Researcher: The starting design is an antibody Fv against RelE, an addiction module toxin from an unclassified Nostoc.

Target: MYKIEFSPKAERAFSKLSELVREKITLKIDNLTFDPRPPGVKKLKGGKNQYRIRVENYRILYTIEDSILLILIVDLGDRKEIYKNM

Starting design: VH: QVQLVETGGGLVQPGGSLRLSCEASEIIISEYAMTWVRQAPGKGLEWVSLIDTDGETHLSDSLKGRFTVSRDNSKNTMNLEMNSLRAGDTAVYYCARVNYRLFNAMDVWGQGTTVTVSS VL: AIQLTQSPSSLSASVGDRVTITCQATHDTKLEMNWYQQKPGKAPKLLIYDDDILHTGVPSRFSGSGFGTTFTFTISSLQPEDIATYFCHQEYEDYMIFGPGTKVEIK

Backbone model:
């Protein structure tokens, strides 16, 4: 079972979301502990070894370290804005 | 502005070889995945190959064994080596940038170079 | 393996008409669709990525949507400069897959 950690950037972004959106995102992130590469995941090209999942209009960027069972949530946000921080 | 320029197209006989190059300006080509896409006359777009920033390559299954994609970082170019060419390889060959910020969409395209395989 | 089809293969419409193009995938990959425009004699140009996000500089008359295996591309009011072939595109694992294209002409 993978452990979930948030970067400082992701933690700040998460705290700004409405309670309803936070709950939906939390459910999706919790499922990553059982399946780090769920259906609909996209591996982003460009050598940063980042994966993206979606929750409605939001995108969640994360890395997977299989050797230590760690998922790091790198960033999250509205899909139209998140690329500005990448 | 970011530009991609393909070169190396021309007329070649069946069974021949050709090397295409894609030179980038205003970006460092090693920072993005790059792809080749071809278009036969009057036909649609067909993906050929991709090279990622770590040097990993992917080719369309039908082209494995005949085509090789590579990158020369010192020249800021991507290359496509084409061997054992056939009439069905006649096409305009485009290079394009795969942009991770746009979830791997291809946001910059060259104008293409024409390869004609004819006896 | 996934395949994409497009309908119609070609269409002719008047300036100001609403134009809709459908892209169909053979199974649900759970992935988003991209759309490209290719004007005669030109390279393809990205219009829409991630199902419905307009690329920078793309006019608002272009839109996209999709669910499951069916994805649509719409031009709300066709303009003369929109004469082109339109392609859907999806990345599946390490492969790029294009639809066959839809040619749009002015009556």
């Amino acid at each position: 079972m993978y452990k979930i950690e948030f970067s400082p950037k992701a933690e700040r972004a998460f705290s700004k979301l409405s309670e309803l959106v936070r709950e939906k995102i939390t459910l999706k992130i919790d499922n990553l502990t059982f399946d780090p590469r769920p259906p609909g995941v996209k591996k982003l090209k460009g050598g940063k070894n980042q994966y993206r999942i979606r929750v409605e209009n939001y995108r969640i960027l994360y890395t997977i370290e299989d050797s230590i069972l760690l998922i790091l949530i790198v960033d999250l946000g509205d899909r139209k804005e998140i690329y500005k921080n990448m | 502005q970011v530009q991609l320029v393909e070169t190396g197209g021309g007329l070649v006989q069946p069974g021949g070889s050709l090397r295409l190059s894609c030179e980038a300006s205003e970006i460092i080509i090693s920072e993005y995945a790059m792809t080749w896409v071809r278009q036969a006359p009057g036909k649609g777009l067909e993906w050929v190959s991709l090279i990622d920033t770590d040097g990993e390559t992917h080719l369309s299954d039908s082209l494995k064994g005949r085509f090789t994609v590579s990158r020369d970082n010192s020249k800021n170019t991507m290359n496509l080596e084409m061997n054992s060419l056939r009439a069905g390889d006649t096409a305009v060959y485009y290079c394009a940038r795969v942009n991770y910020r746009l979830f791997n969409a291809m946001d910059v395209w060259g104008q293409g170079t024409t390869v004609t395989v004819s006896s | 393996a996934i395949q994409l089809t497009q309908s119609p293969s070609s269409l002719s419409a008047s300036v100001g008409d609403r134009v809709t193009i459908t892209c169909q995938a053979t199974h649900d990959t759970k992935l988003e669709m991209n759309w490209y425009q290719q004007k005669p004699g030109k390279a393809p140009k990205l219009l829409i990525y991630d199902d419905d996000i307009l690329h920078t500089g793309v006019p608002s008359r272009f839109s996209g949507s999709g669910f499951g295996t069916t994805f649509t591309f719409t031009i709300s009011s066709l303009q003369p400069e929109d004469i082109a072939t339109y392609f859907c595109h999806q990345e599946y694992e390490d492969y790029m897959i294009f639809g066959p294209g839809t040619k749009v002409e002015i009556k």

How does it sit?

Modeller: All structures and binding effects here are predictions, not experimental findings. Numbering is sequential along each chain; HC and LC mark the binder's heavy and light chains, and unmarked residues are the target's.

The HC surrounds Lys45 in a target loop, with HC Asn104 hydrogen bonding to the backbone of Lys43 and Lys45. LC Glu32 and LC Asp50, Asp51 and Asp52 form salt bridges across a basic patch of Arg52, Arg54, Arg59 and Arg79.

Researcher: Is HC Phe103Val with LC Glu32Ile expected to keep, gain or lose binding?

Modeller: It is expected to lose binding. HC Val103 touches Lys42 and Tyr83, giving up the phenylalanine's contacts with Arg52 and Arg59 and its backbone hydrogen bond to Lys42. LC Ile32 still meets Arg54 but cannot form salt bridges. The lost charge is a plausible cause, though this round cannot separate the swaps.

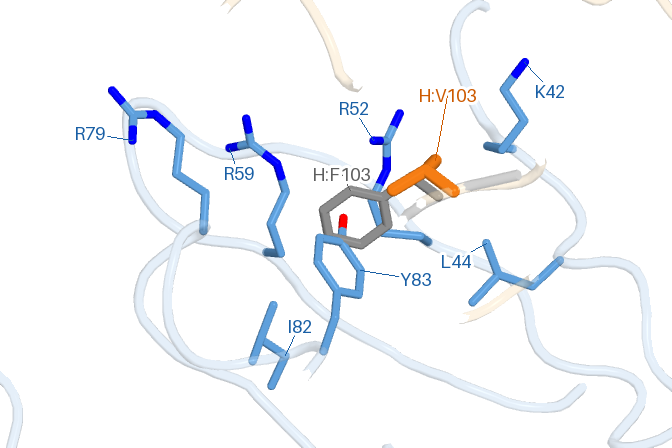
HC Phe103Val near Lys42, Arg52, Arg59 and Tyr83, with the old side chain gray, the new one orange and target residues blue. Each close-up shows one of several predicted models, with close polar atoms joined by dashes; the description keeps to bonds found in a majority of the models.

Researcher: How should HC Tyr100Glu with HC Phe103Leu rank against the running best, still the starting design?

Modeller: Above it in predicted binding, so both swaps carry forward. In the third HC loop, the tyrosine touched only Met86; HC Glu100 also reaches Leu44 and Gly46 and forms a salt bridge with Lys48. HC Leu103 keeps the backbone bond to Lys42 and shifts from the arginines to Tyr83. Either swap could be responsible.

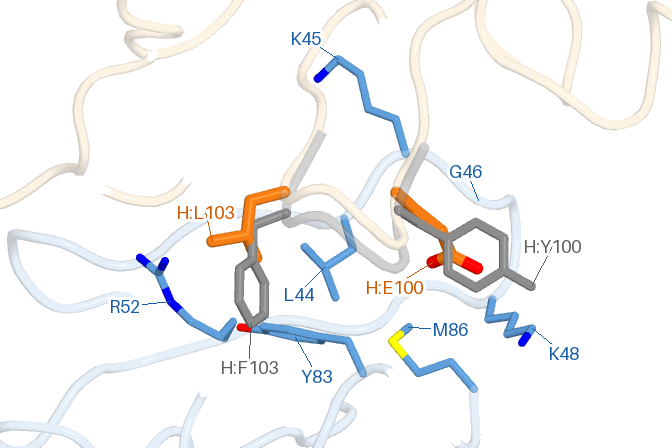
HC Tyr100Glu and HC Phe103Leu with Leu44, Lys48, Tyr83 and Met86.

Researcher: Is LC Asp52Glu deleterious to binding?

Modeller: Yes, it is predicted to be. The longer acid keeps the salt bridge to Arg79 and lies against that residue, while HC Glu100 loses touch with Met86. The contacts do not clearly explain the decline.

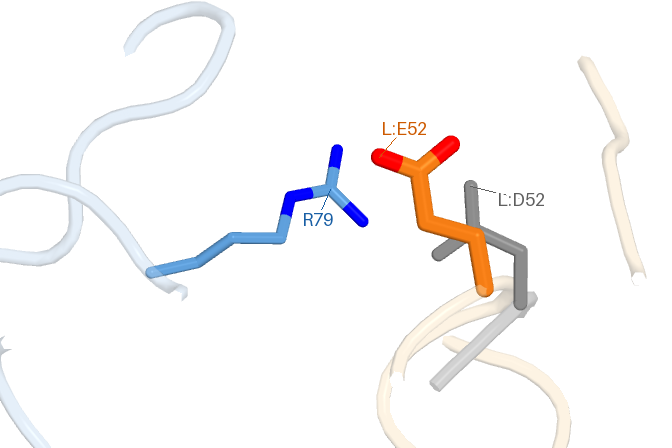
LC Asp52Glu beside Arg79.

Researcher: Does LC Asp50Pro gain or lose affinity compared with the running best?

Modeller: It loses a great deal of predicted affinity, and no reliable placement emerges. The aspartate in the second LC loop paired with Arg59 and Arg79, and its backbone hydrogen bonded to Arg79. Proline removes the charge and restricts the backbone, and either could matter.

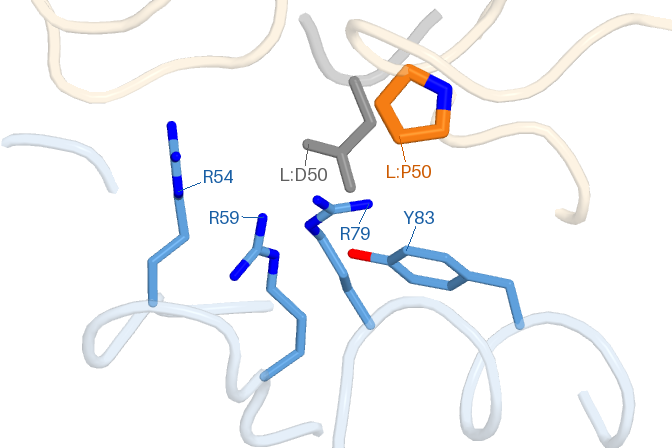
LC Asp50Pro with Arg54, Arg59, Arg79 and Tyr83.

Researcher: Would you expect HC Asn104Glu to keep, gain or lose binding?

Modeller: I expect a large loss, with the binding arrangement left uncertain. The asparagine hydrogen bonded to the backbone of Lys43 and Lys45. Glutamate might seem suited to nearby lysines, but it is longer and has no side-chain donor for a backbone carbonyl.

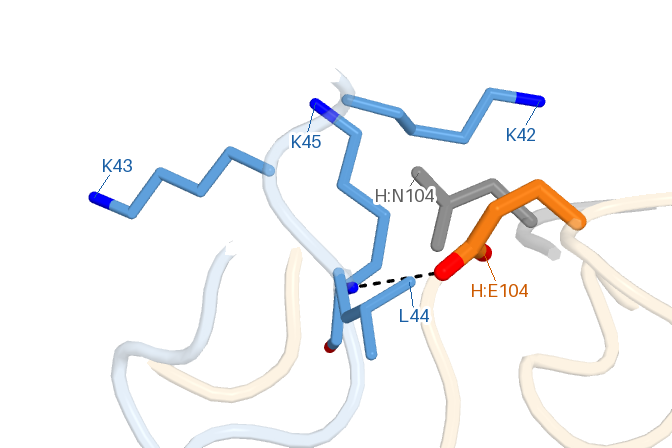
HC Asn104Glu beside the loop from Lys42 to Lys45.

Researcher: Where does LC Glu32Asp with LC Glu91Asp rank?

Modeller: Above the running best in predicted binding, and both swaps are kept. LC Asp32 preserves the glutamate's salt bridges to Lys42 and Arg52. LC Asp91 keeps the one to Lys45 but releases Lys42. Meanwhile LC Asp50 gains Arg52, and the backbone of LC Tyr92 bonds to Lys45. Shorter acids may let the chain settle better, though neither is tested alone.

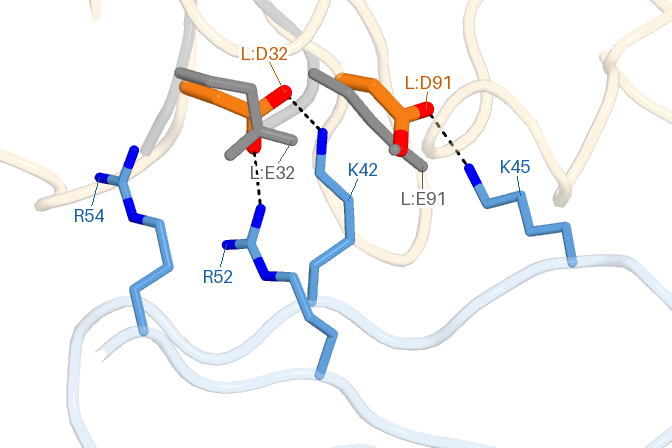
LC Glu32Asp and LC Glu91Asp among Lys42, Lys45, Arg52 and Arg54.

Researcher: Is LC Asp32Val deleterious?

Modeller: Yes, severely in the prediction, which gives no dependable complex. Valine cannot replace the salt bridges to Lys42 and Arg52. Together with the earlier isoleucine, this suggests that this spot in the first LC loop needs an acid.

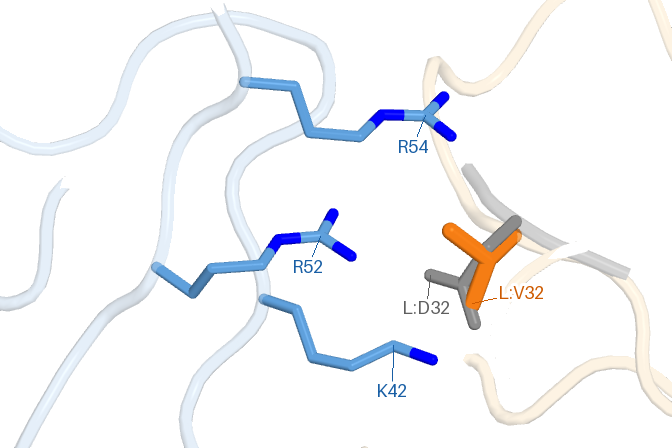
LC Asp32Val laid onto the earlier design's pose, with Lys42, Arg52 and Arg54.

Researcher: Does HC Asp54Glu with LC Lys30Asn gain or lose affinity?

Modeller: It loses predicted affinity. Neither acid at HC 54 makes a lasting target contact. LC Asn30 trades Pro39 for Gly40 and adds a hydrogen bond to Arg54. Elsewhere, HC Arg101 comes close to the like-charged Lys48 and LC Tyr92 loses its bond to Lys45, which may outweigh that addition.

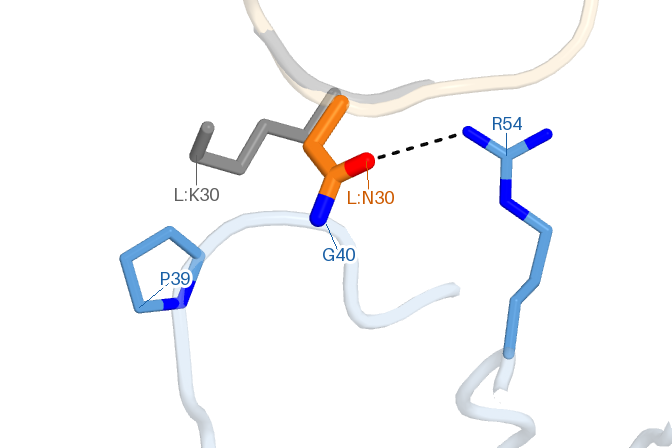
LC Lys30Asn with Pro39, Gly40 and Arg54.

Researcher: Is HC Thr53Val likely to keep, gain or lose binding?

Modeller: It is likely to keep it, so the running best stays, with its threonine. That residue rests against Gly47, and the similarly shaped valine meets both Gly46 and Gly47. The hydroxyl appears dispensable here.

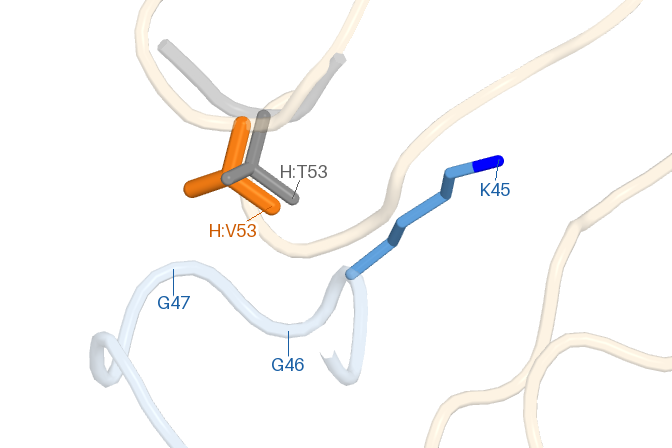
HC Thr53Val beside Lys45, Gly46 and Gly47.

Researcher: How should LC Lys30Asn with LC Leu31Val rank?

Modeller: Far below the running best in predicted binding. LC Asn30 again moves from Pro39 to Gly40. The leucine lay against Gly40 and Lys42, whereas the shorter valine only grazes Lys42 and Arg54, and LC Asp50 loses Arg52. Reach at LC 31 may matter, but the swaps are not isolated.

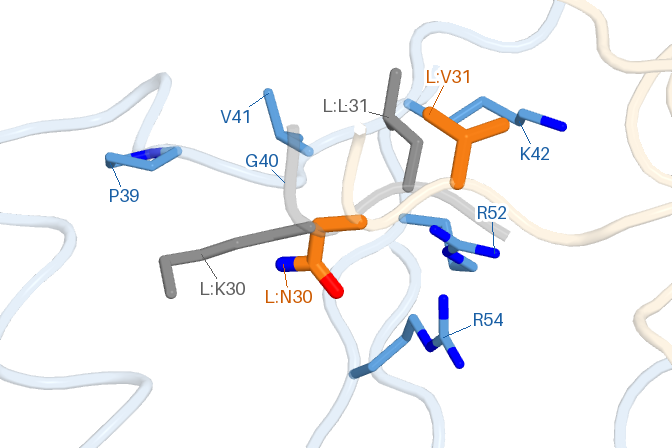
LC Lys30Asn and LC Leu31Val with Pro39, Gly40, Lys42 and Arg54.

Researcher: Is HC Asn104Phe deleterious?

Modeller: Yes, it is predicted to be very damaging, leaving no trustworthy placement. A bulky ring cannot reproduce the amide's hydrogen bonds to the Lys43 and Lys45 backbone. As with glutamate, both size and bonding pattern seem mismatched.

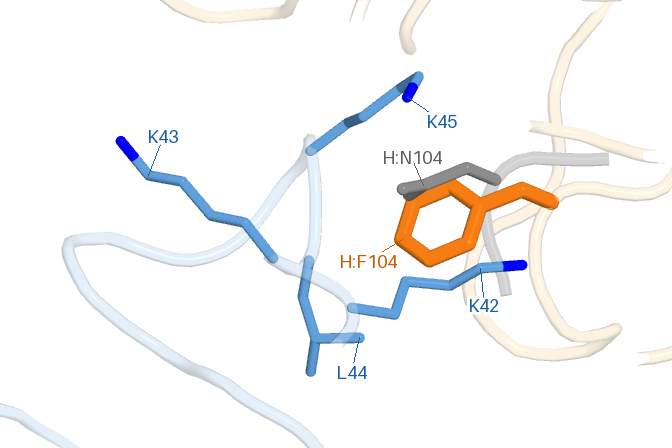
HC Asn104Phe with Lys42, Lys43, Leu44 and Lys45.

Researcher: Does HC Thr53Trp with LC Ile53Tyr gain or lose affinity?

Modeller: Predicted affinity falls sharply. HC Trp53 adds contact and a hydrogen bond with Gly46, and LC Tyr53 extends from Arg79 to Lys80 and Tyr83. However, the salt bridges from HC Glu100 to Lys48 and from LC Asp91 to Lys45 disappear. One or both rings may push the binder out of position.

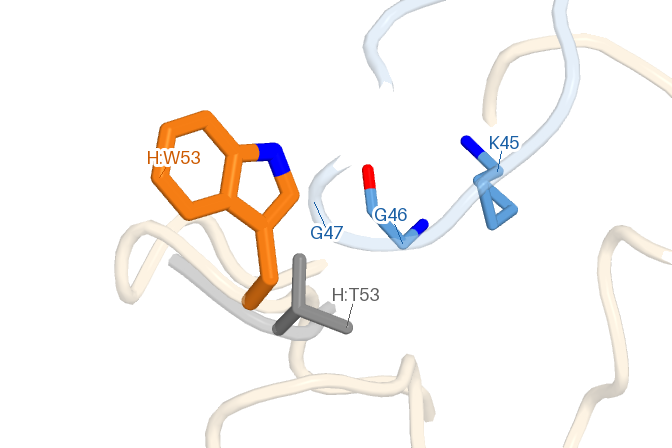
HC Thr53Trp beside Lys45, Gly46 and Gly47.

Researcher: Should HC Leu103Val be expected to keep, gain or lose binding?

Modeller: It is expected to gain, and becomes the running best. Valine keeps Tyr83 but drops the Arg52 contact and the backbone bond to Lys42. LC Asp91 and LC Tyr92 release Lys45, while HC Ala33 and HC Leu50 close against it. A smaller side chain may ease the fit, though the contacts are not decisive. This also points to LC Glu32Ile as the likelier problem in the first round, albeit in a different background.

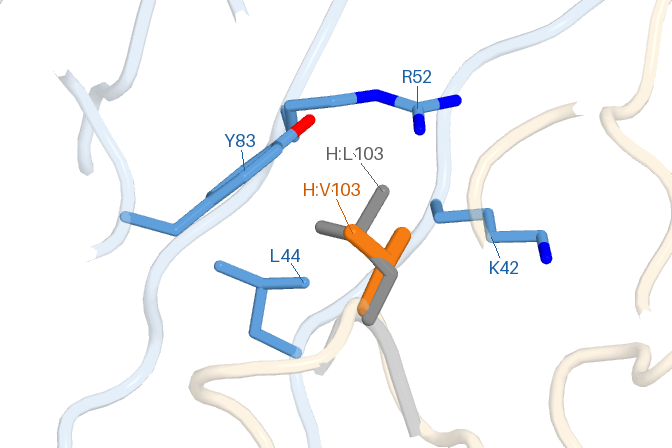
HC Leu103Val with Lys42, Leu44, Arg52 and Tyr83.

Researcher: Where does HC Val98Gly with LC Ile53Tyr rank?

Modeller: Far below the running best in predicted binding. Glycine removes the side chain that supported Lys45. LC Tyr53 keeps Arg79 and bonds to the Lys80 backbone, but loses Tyr83. Salt bridges to Lys48 and Lys42 also vanish. This tyrosine features in both this decline and an earlier one, but never alone, so blame remains uncertain.

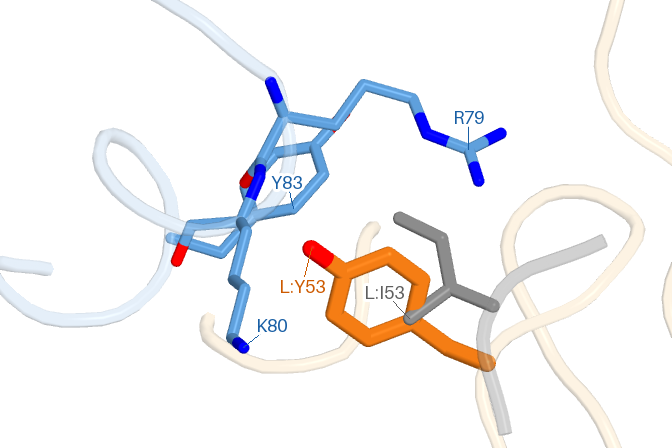
LC Ile53Tyr with Arg79, Lys80 and Tyr83.

Researcher: Is LC Asp91Asn deleterious?

Modeller: Yes, strongly so in the prediction. In the running best, this aspartate in the third LC loop forms a salt bridge with Lys42; the neutral asparagine hardly reaches it. New salt bridges from HC Asp52 and LC Asp94 to Lys45 do not compensate. Since the shape changes so little, charge is probably what counts.

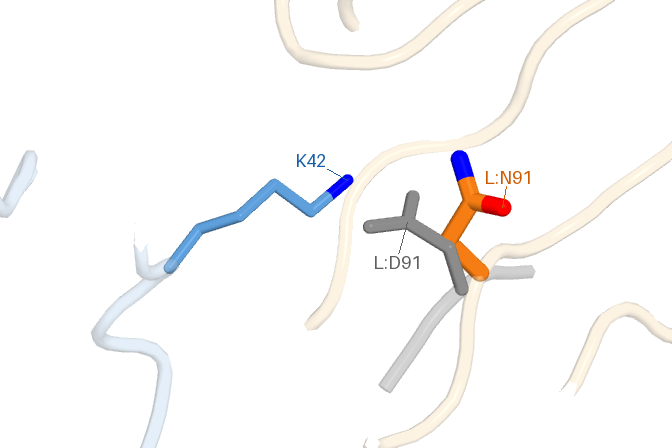
LC Asp91Asn beside Lys42.

Researcher: Does HC Asn104Asp with LC Asp32Glu gain or lose affinity?

Modeller: It loses much of its predicted affinity. HC Asp104 gains salt bridges to Lys42 and Lys45 but loses the bond to the Lys43 backbone. LC Glu32 keeps Arg52 and trades Lys42 for Arg59, while LC Asp50 loses Arg52. Either swap may be responsible, but added charge pairing evidently guarantees nothing.

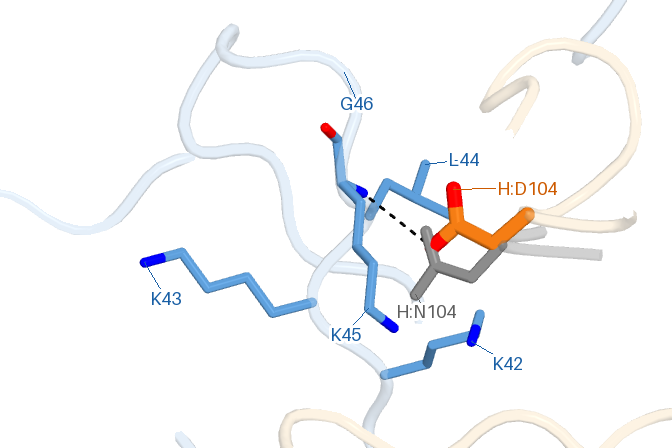
HC Asn104Asp beside the loop from Lys42 to Gly46.

Researcher: Is LC Thr29Asp likely to keep, gain or lose binding?

Modeller: It is likely to lose binding. The threonine only brushes Pro39 and Gly40. With aspartate, the main chain hydrogen bonds to the Gly40 backbone, but LC Lys30 loses Pro39, and LC Leu31 and LC Asp32 no longer nestle against Lys42. The loop may shift at its neighbours' expense.

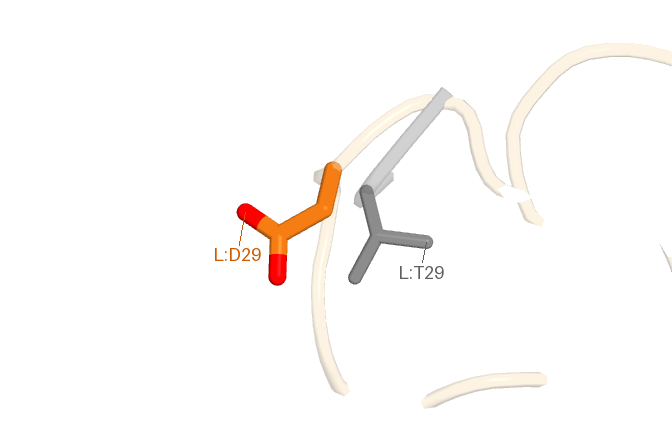
LC Thr29Asp, with no target residue close enough to be drawn.

Researcher: Which design is best overall?

Modeller: The one carrying HC Tyr100Glu, HC Phe103Val, LC Glu32Asp and LC Glu91Asp. Its predicted binding is far better than the start's, and its interface is modelled with confidence.

Final design: VH: QVQLVETGGGLVQPGGSLRLSCEASEIIISEYAMTWVRQAPGKGLEWVSLIDTDGETHLSDSLKGRFTVSRDNSKNTMNLEMNSLRAGDTAVYYCARVNERLVNAMDVWGQGTTVTVSS VL: AIQLTQSPSSLSASVGDRVTITCQATHDTKLDMNWYQQKPGKAPKLLIYDDDILHTGVPSRFSGSGFGTTFTFTISSLQPEDIATYFCHQDYEDYMIFGPGTKVEIK

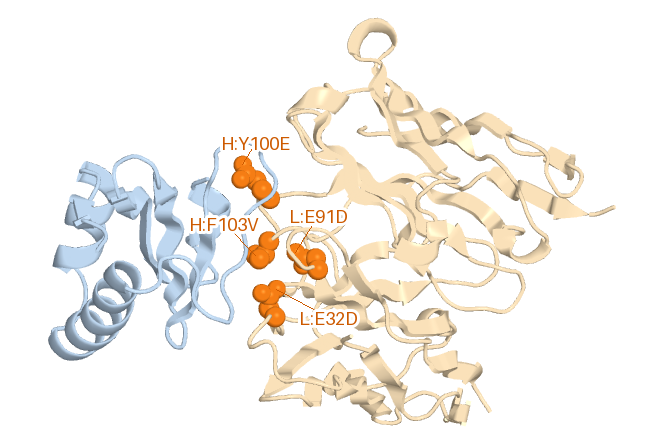
The whole final complex, with the target pale blue, the binder pale orange and side chains that differ from the start as orange spheres.

Researcher: What does this target want from a binder?

Modeller: The predictions favor well-placed acids facing its basic surface: aspartates at LC 32 and LC 91 for Lys42, at LC 50, 51 and 52 for the arginine patch, and glutamate at HC 100 for Lys48. They favor a small neutral amide at HC 104 for the Lys43 and Lys45 backbone, and a compact hydrophobic residue at HC 103 against Tyr83. The best design also keeps HC Ala33, HC Leu50 and HC Val98 around Lys45, and LC Leu31 against Gly40 and Lys42.

They disfavor removing the charge at LC 32 or LC 91, proline at LC 50, lengthening LC Asp52, an acid at LC 29, and the replacements tried for HC Asn104. Large rings at HC 53 or LC 53 and trimming LC Leu31 or HC Val98 also look risky, though that evidence comes only from paired swaps.